# Nanobody design against a Xanthomonas tail assembly chaperone

The target was a tail assembly chaperone from Xanthomonas.

Target sequence: MSIKRGQAPKKIAAPLKFAGVAEKFQLDVVFINRKPSEVDALIAEGKSVSEVILFLLDSWDTDYPLSVEGINELEDDHMGVCQGIIQGYYRARRVDLEKN

Starting nanobody, numbered sequentially along the chain: QVKLEESGGGSVQTGGSLRLTCAASGRVEFIGAMGWFRQAPGKEREFVSGIDFVDDEIGYADSVKGRFTISRDNAKNTVDLQMNSLKPEDTAIYYCAAALWVFSLDDESEYKYWGQGTQVTVSS

Structure prediction before any mutation:
């Protein structure tokens, strides 16, 4: 069946797995499927990484508040998580030509 | 903004080795790909090697395959280019470049951030 307008997923559930020297954990998120141009615009406006992440997230499975403050708190406690969320977003929405 | 700083350039004899490092600073959380390009005198800038950060895909120009190795430090926002078996034809200014994301690693038009370049000279 061919692809048609309006069939792009509006939300994407993604399990994000993190590992460091001292810890391993999983953060289950639901991303909002934003246009690349919308994300680019926020970055160009100088929005913080936490503001961009809040724009990308519908929900997550942690008791940290889904807010700029809660995202900053999560990063303070688990350094590198914000970069991982951003990379997880791009991975979750990306399509690739199927091999074989 | 993202700032890129190259280091490790210099002069070496044919058959020698050099290691280039590119350090990214600033808003590095948004970087989705990094690469190396080079420009020899009188030539157009050409792709050397790159890494797609989203899937860790690595690309090399045919002219450097088997001689150059690109690597990334996961904890640092640095990308290294180990250059072995250097030839006079490798003489060029080497530029580090970064993008939020790329469709093709070797398409220089997709890279939005560029370093100032570092000279590599390979003598006979």
């Amino acid at each position: 069946m061919s692809i048609k307008r309006g069939q792009a997923p509006k939300k994407i559930a993604a399990p994000l797995k993190f590992a460091g020297v001292a810890e391993k954990f999983q953060l289950d998120v639901v991303f909002i499927n934003r246009k690349p141009s919308e994300v680019d615009a926020l970055i160009a406006e100088g929005k913080s990484v936490s503001e961009v992440i809040l724009f990308l997230l519908d929900s997550w499975d942690t008791d940290y508040p889904l807010s700029v403050e809660g995202i900053n708190e999560l990063e303070d406690d688990h350094m590198g998580v914000c970069q991982g969320i951003i990379q997880g977003y791009y991975r979750a929405r990306r399509v690739d030509l199927e091999k074989n | 903004q993202v700032k890129l700083e190259e280091s490790g350039g210099g002069s070496v004899q044919t058959g020698g080795s050099l290691r280039l490092t590119c350090a990214a600073s600033g808003r590095v959380e948004f970087i989705g790909a990094m690469g190396w390009f080079r420009q020899a005198p009188g030539k157009e800038r050409e792709f050397v090697s790159g890494i797609d950060f989203v899937d860790d895909e690595i690309g090399y120009a045919d002219s450097v395959k088997g001689r150059f190795t690109i690597s990334r430090d996961n904890a640092k926002n640095t990308v290294d280019l180990q250059m072995n078996s250097l030839k006079p034809e490798d003489t060029a200014i080497y530029y580090c470049a970064a993008a939020l994301w790329v469709f093709s690693l070797d398409d220089e038009s997709e890279y939005k951030y560029w370093g100032q370049g570092t000279q590599v000279t390979v003598s006979s």

All structures and binding effects here are computed predictions, not measurements.

## 1. Val54 to Ala

The binder's Val54, in CDR2, lay against the target's Tyr90 and Arg91, and its backbone hydrogen-bonded to Arg91. With Ala, the candidate ranked better and became the best design so far. The backbone bond survived, and CDR1 gained backbone bonds to the target's Gln83. The smaller side chain may have let the loops settle more favorably.

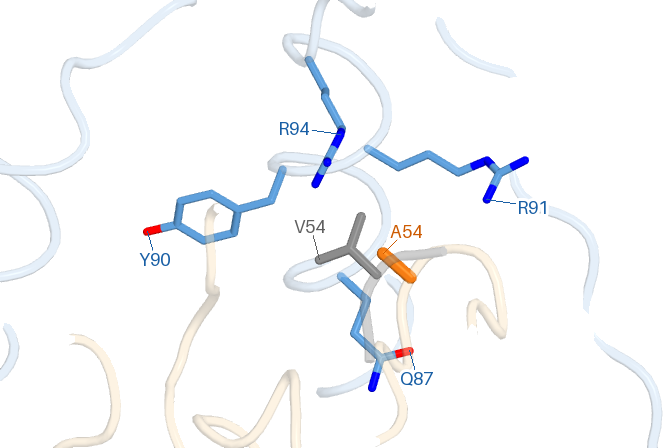
Val54 to Ala near the target's Tyr90 and Arg91, with the old side chain gray, the new one orange and target residues blue. The close-ups each come from a single predicted structure, whose polar contacts are dashed; the text goes by what most predictions agree on, which may be fewer bonds.

## 2. Glu29 to Tyr, Ile31 to Ser

In CDR1, Glu29 touched the target's Val49 and Gln83 and sat near the like-charged Glu75, while Ile31 bonded to Gln83 through its backbone. The pair was predicted to impair binding severely and was dropped. No reliable binding geometry emerged, and neither replacement could be singled out.

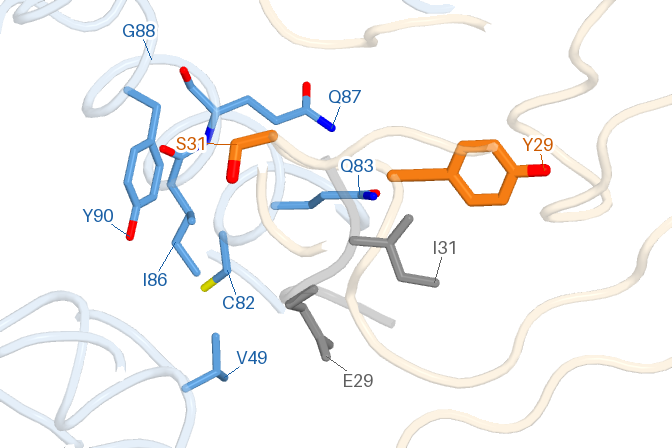
Glu29 to Tyr and Ile31 to Ser, overlaid on the earlier pose, near the target's Val49, Gln83 and Gln87.

## 3. Phe30 to Tyr

Phe30 in CDR1 rested on the target's hydrophobic patch of Ile43, Val49, Val52 and Ile86. Tyr came out far behind in the prediction, so Phe stayed. The complex could not be modelled with confidence. This particular design may have struggled to accommodate a hydroxyl among nonpolar groups.

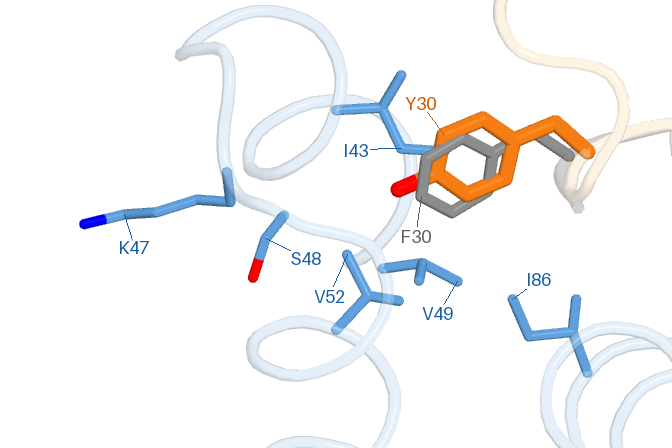
Phe30 to Tyr beside the target's Ile43, Val49, Val52 and Ile86.

## 4. Gly32 to Ser

Gly32 in CDR1 had no consistent contact with the target. Ser left predicted affinity about the same and was not adopted. It only grazed the target's Gln87 and Tyr90, apparently adding little, while the binder's Ile31 and Leu100 lost contacts.

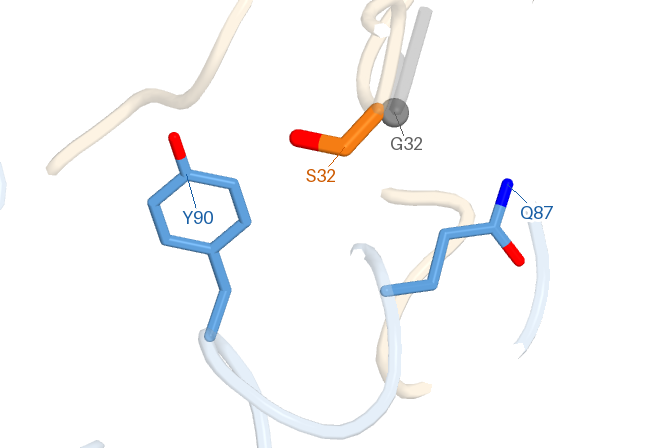
Gly32 to Ser near the target's Gln87 and Tyr90.

## 5. Gly32 to Ser, Asp52 to His, Leu100 to Arg

Gly32 still lacked a steady partner, Asp52 in CDR2 formed a salt bridge with the target's Arg94, and Leu100 in CDR3 touched the target's Tyr90. The combination was predicted to improve binding and was carried forward.

Ser32 now met Tyr90, and His52 lay against Arg94 and hydrogen-bonded to it. Arg100 paired with the target's Asp40 and touched Ile43, while the binder's Trp101 gained contacts with Val39 and Asp40. Stronger CDR3 anchoring is a plausible reason, though no replacement can take sole credit.

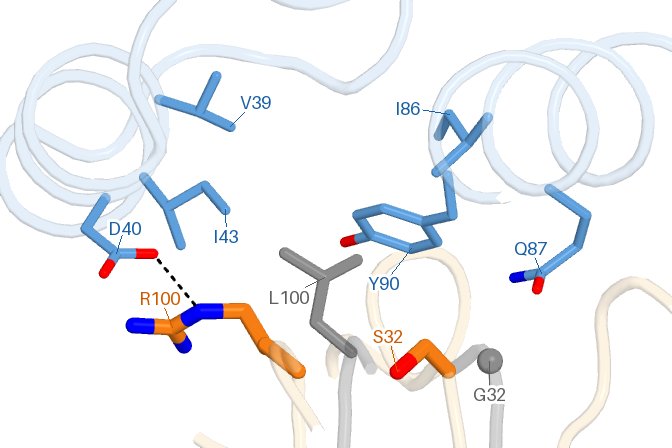
Leu100 to Arg and Gly32 to Ser near the target's Asp40, Ile43 and Tyr90.

## 6. Phe30 to Tyr

Phe30 still covered the hydrophobic patch and now also made a backbone bond to the target's Tyr90. With Tyr, the candidate ranked far worse than the best design so far and was discarded. Again there was no dependable pose to explain the result.

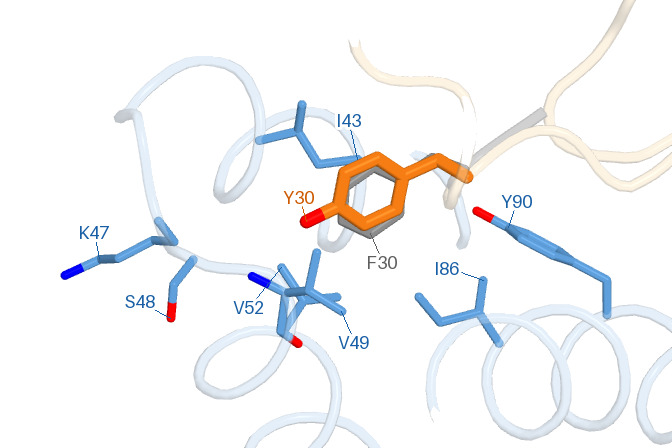
Phe30 to Tyr near the target's Ile43, Val52, Ile86 and Tyr90.

## 7. Arg27 to Tyr

Arg27 in CDR1 hydrogen-bonded to the backbone of the target's Lys47. Tyr was expected neither to help nor to hurt, and Arg was retained. The ring touched the target's Ile43 and Val49 and bonded to the backbone of Lys47 and Ser48, so extra contacts did not guarantee a predicted gain.

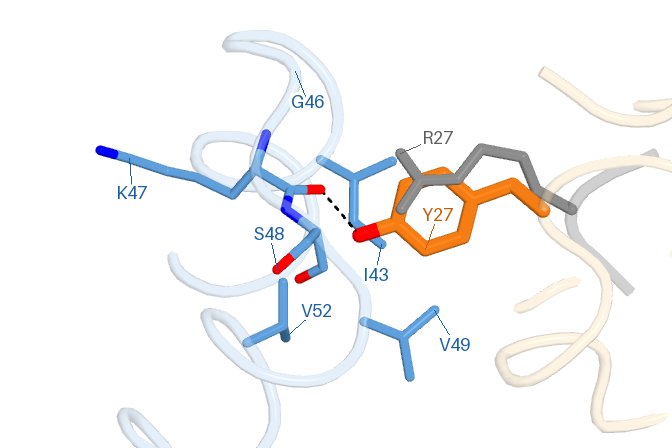
Arg27 to Tyr beside the target's Ile43, Lys47, Ser48 and Val49.

## 8. Arg100 to Phe, Trp101 to Phe

Arg100 engaged the target's Asp40 and Ile43. Its CDR3 neighbor Trp101 covered the target's Pro36, Val39, Asp40 and Tyr90 and hydrogen-bonded to Asp40. Predicted affinity was lower with two phenylalanines, and both were rejected. Phe100 kept Ile43, and Phe101 kept Pro36 and Tyr90. Neither ring can donate a hydrogen bond, and losing both polar links to Asp40 probably mattered.

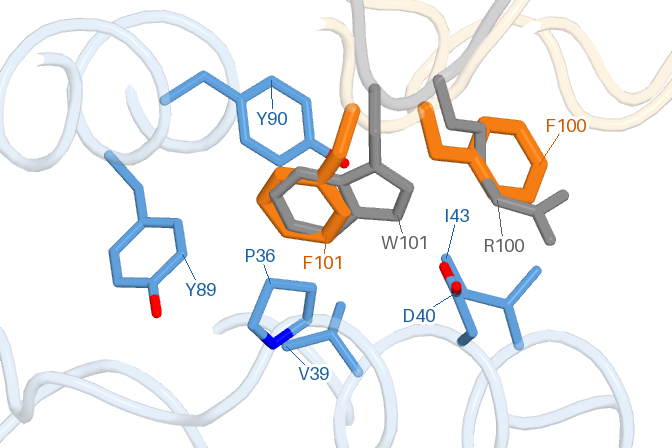
Arg100 to Phe and Trp101 to Phe near the target's Pro36, Asp40, Ile43 and Tyr90.

## 9. Ile31 to Ser

Ile31 now made a backbone bond to the target's Gln87. Ser came out roughly level in the prediction, leaving the best design so far unchanged. The bond persisted, as a main-chain interaction can when the side chain changes.

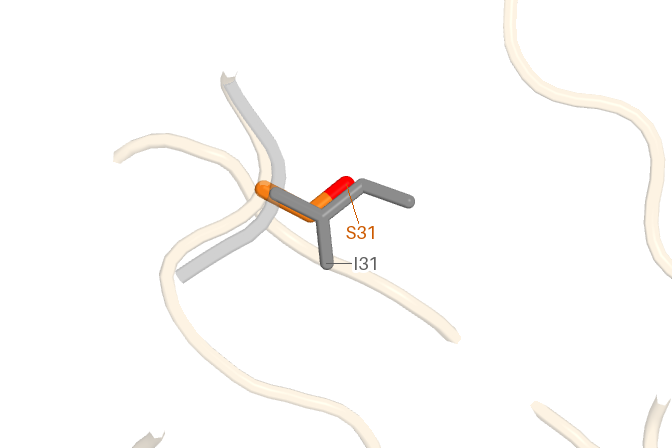
Ile31 to Ser, with no target residue close enough to be drawn.

## 10. Glu29 to Ile

Glu29 now touched only the target's Val49. Ile was expected to help, and this candidate became the best design so far. It reached the target's Val49, Cys82, Gln83 and Ile86, a largely nonpolar surface that likely suited a hydrocarbon better than a carboxylate. The binder's Asp55 also gained a salt bridge to Arg91, and its framework residue Asn74 bonded to Gln83.

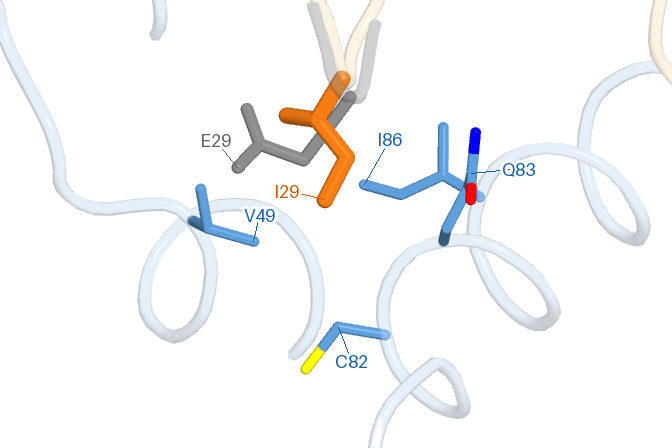
Glu29 to Ile beside the target's Val49, Cys82, Gln83 and Ile86.

## 11. Arg27 to Lys, Asp55 to Leu

Arg27 bonded to the target's Lys47 backbone, and Asp55 in CDR2 paired with the target's Arg91 and Arg94. The candidate ranked far worse and was set aside. Lys27 preserved its bond, but Leu55 merely leaned on Arg94, and the binder's Glu57 lost its own salt bridge there. The missing charge pairs are the likelier cause, although the replacements were not tested separately.

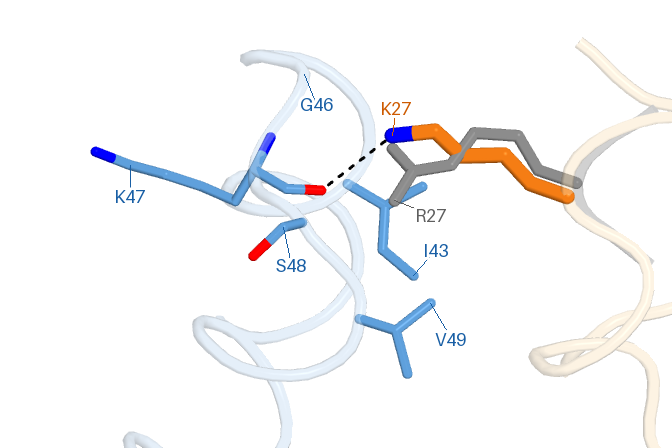
Arg27 to Lys near the target's Ile43, Lys47 and Ser48.

## 12. Ile31 to Ser

With Ile29 in place, Ile31 still bonded to the target's Gln87 through its backbone. This time Ser was predicted to impair binding, so Ile stayed. That bond remained, but the binder's Asn74 lost its link to Gln83. Any effect was probably indirect, perhaps through loop shape.

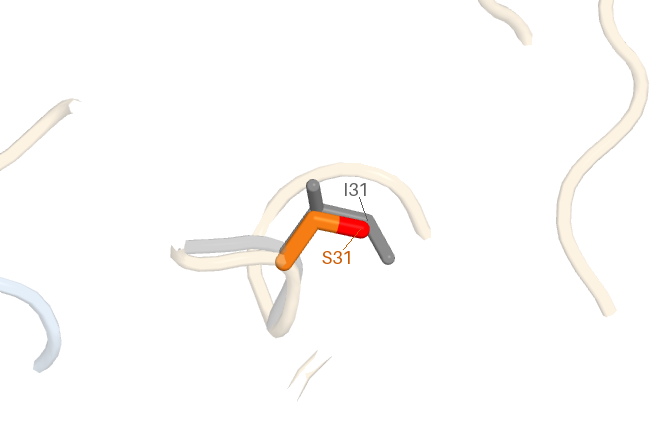
Ile31 to Ser, with no target residue near enough to appear.

## 13. Ser32 to His

Ser32 sat against the target's Tyr90. His was expected to hurt greatly and was not kept. The prediction gave no trustworthy pose, possibly because an imidazole ring was too bulky for this spot.

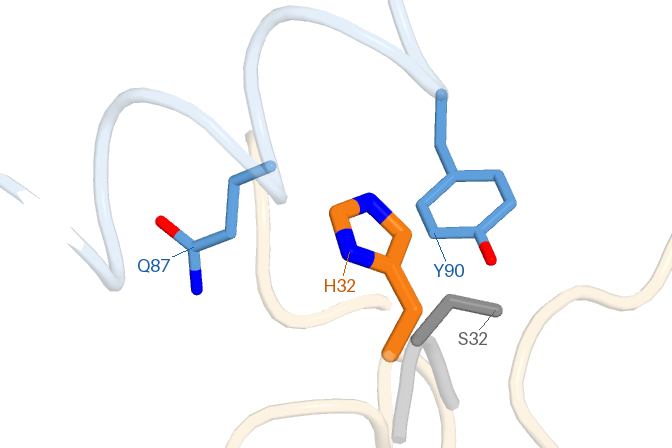
Ser32 to His near the target's Gln87 and Tyr90.

## 14. Phe30 to Tyr, Phe103 to Gly

Phe30 held the hydrophobic patch and its backbone bond to the target's Tyr90, while Phe103 in CDR3 had no stable target contact. Together the replacements came out ahead in the prediction, and both were carried forward.

Tyr30 kept the backbone bond and the target's Ile43, Val52 and Ile86, but not Val49. Gly103 only brushed the target's Arg94, and the binder's Ala54 gained a backbone bond to Gln87. These contacts do not explain the reversal for Tyr30. Gly103 or the earlier Ile29 may have changed how the loops sat.

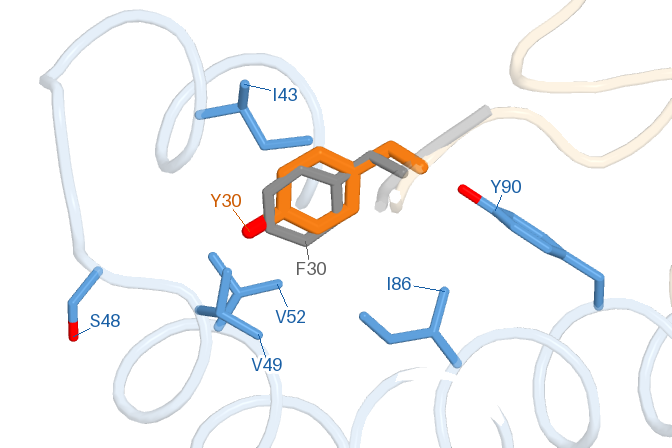
Phe30 to Tyr beside the target's Ile43, Val52, Ile86 and Tyr90.

## 15. Arg27 to Tyr, Ser32 to Thr

Arg27 bonded to the target's Lys47 backbone, and Ser32 touched the target's Tyr90. Predicted affinity was much lower for this pair, which was dropped. Tyr27 hardly reached the target, while Thr32 pressed against Gln87 and Tyr90. The binder's Tyr30, Ile31 and Ala54 all lost backbone bonds. Since Tyr27 had been tolerated earlier, crowding by the extra methyl of Thr32 is a possible, unproven cause.

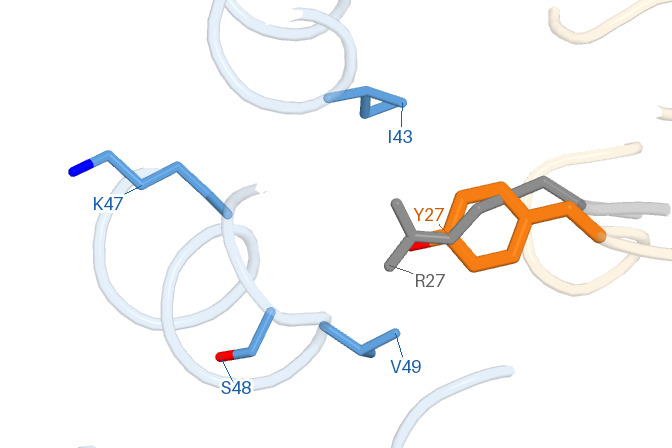
Arg27 to Tyr near the target's Lys47 and Val49.

## 16. Tyr30 to Trp

Tyr30 contacted the target's Ile43, Val52 and Ile86, with a backbone bond to Tyr90. Trp ranked about the same, so Tyr remained. The indole kept those contacts and added Val49, suggesting that the patch had room for a larger ring without rewarding it.

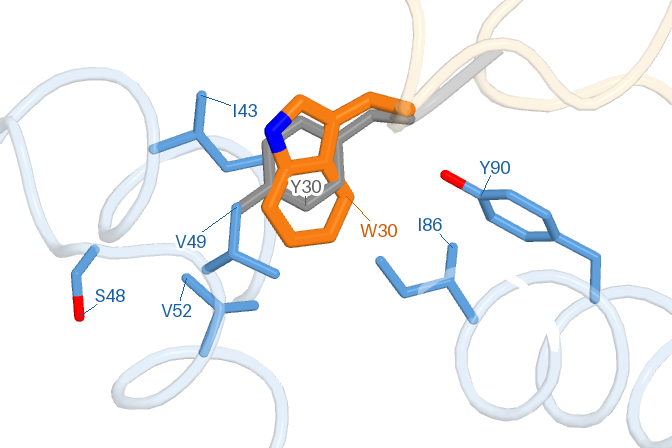
Tyr30 to Trp beside the target's Ile43, Val49, Val52 and Ile86.

## 17. Ile31 to Val, Asp55 to Glu

Ile31 made its backbone bond to the target's Gln87, and Asp55 bridged the target's Arg91 and Arg94. The candidate fell far behind in the prediction and was rejected. Val31 lost its contact, Glu55 paired only with Arg91, and the binder's Tyr30 and Ser32 lost their links to Tyr90. Either conservative replacement may have disturbed the fit.

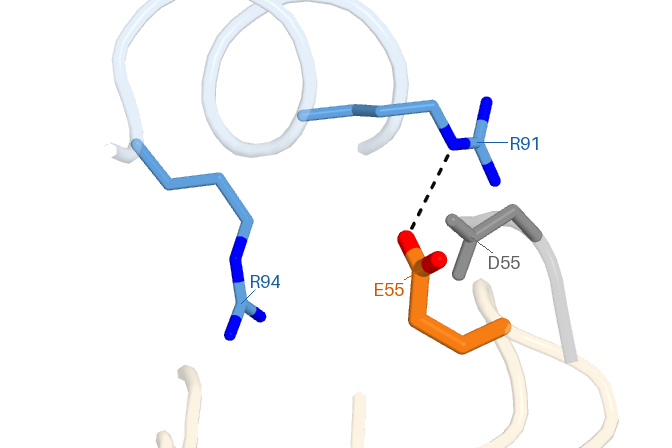
Asp55 to Glu near the target's Arg91 and Arg94.

## 18. Tyr30 to Phe, Trp101 to Arg

Tyr30 occupied the hydrophobic patch, while Trp101 spanned the target's Pro36, Val39, Asp40, Tyr89 and Tyr90 and bonded to Asp40. The pair was predicted to impair binding sharply and was not adopted. Phe30 covered the patch well. Arg101 formed a salt bridge with Asp40 but otherwise kept only Pro36, so losing the broad indole surface was the likelier cause.

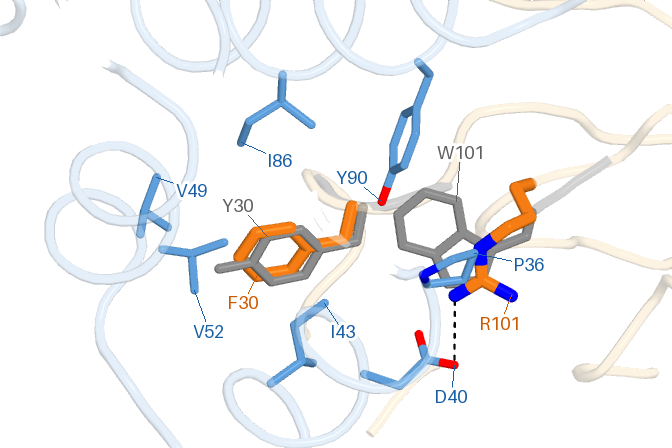
Tyr30 to Phe and Trp101 to Arg near the target's Pro36, Asp40, Ile43 and Ile86.

## The final design and what the target wants

Candidate 14 was the overall best, ranking far better than the start with a confidently predicted interface. It carried Ile29, Tyr30, Ser32, His52, Ala54, Arg100 and Gly103.

Final sequence: QVKLEESGGGSVQTGGSLRLTCAASGRVIYISAMGWFRQAPGKEREFVSGIHFADDEIGYADSVKGRFTISRDNAKNTVDLQMNSLKPEDTAIYYCAAARWVGSLDDESEYKYWGQGTQVTVSS

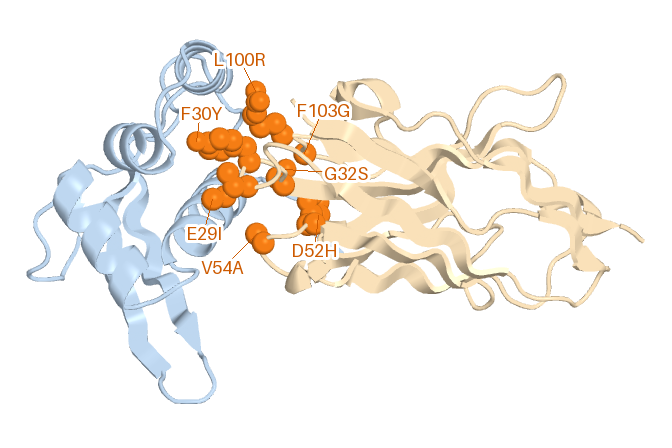
The final complex, with the target pale blue, the binder pale orange and side chains that differ from the start as orange spheres.

The predictions favor nonpolar coverage of the target's Ile43, Val49, Val52 and Ile86, using Ile at binder position 29 and an aromatic ring at 30. Tyr served there only in a design that also had Ile29 and Gly103. Beside the target's Gln87, Tyr90 and Arg91, they favor small side chains, Ser32 and Ala54, with Ile31 retained.

On either side, they favor complementary charges: the binder's Asp55 against Arg91 and Arg94, and its Arg100 against Asp40. Trp101 supplies both a broad surface and a hydrogen bond to Asp40. The predictions argue against enlarging Ser32 or replacing Asp55 or Trp101, although most of that evidence came from paired replacements.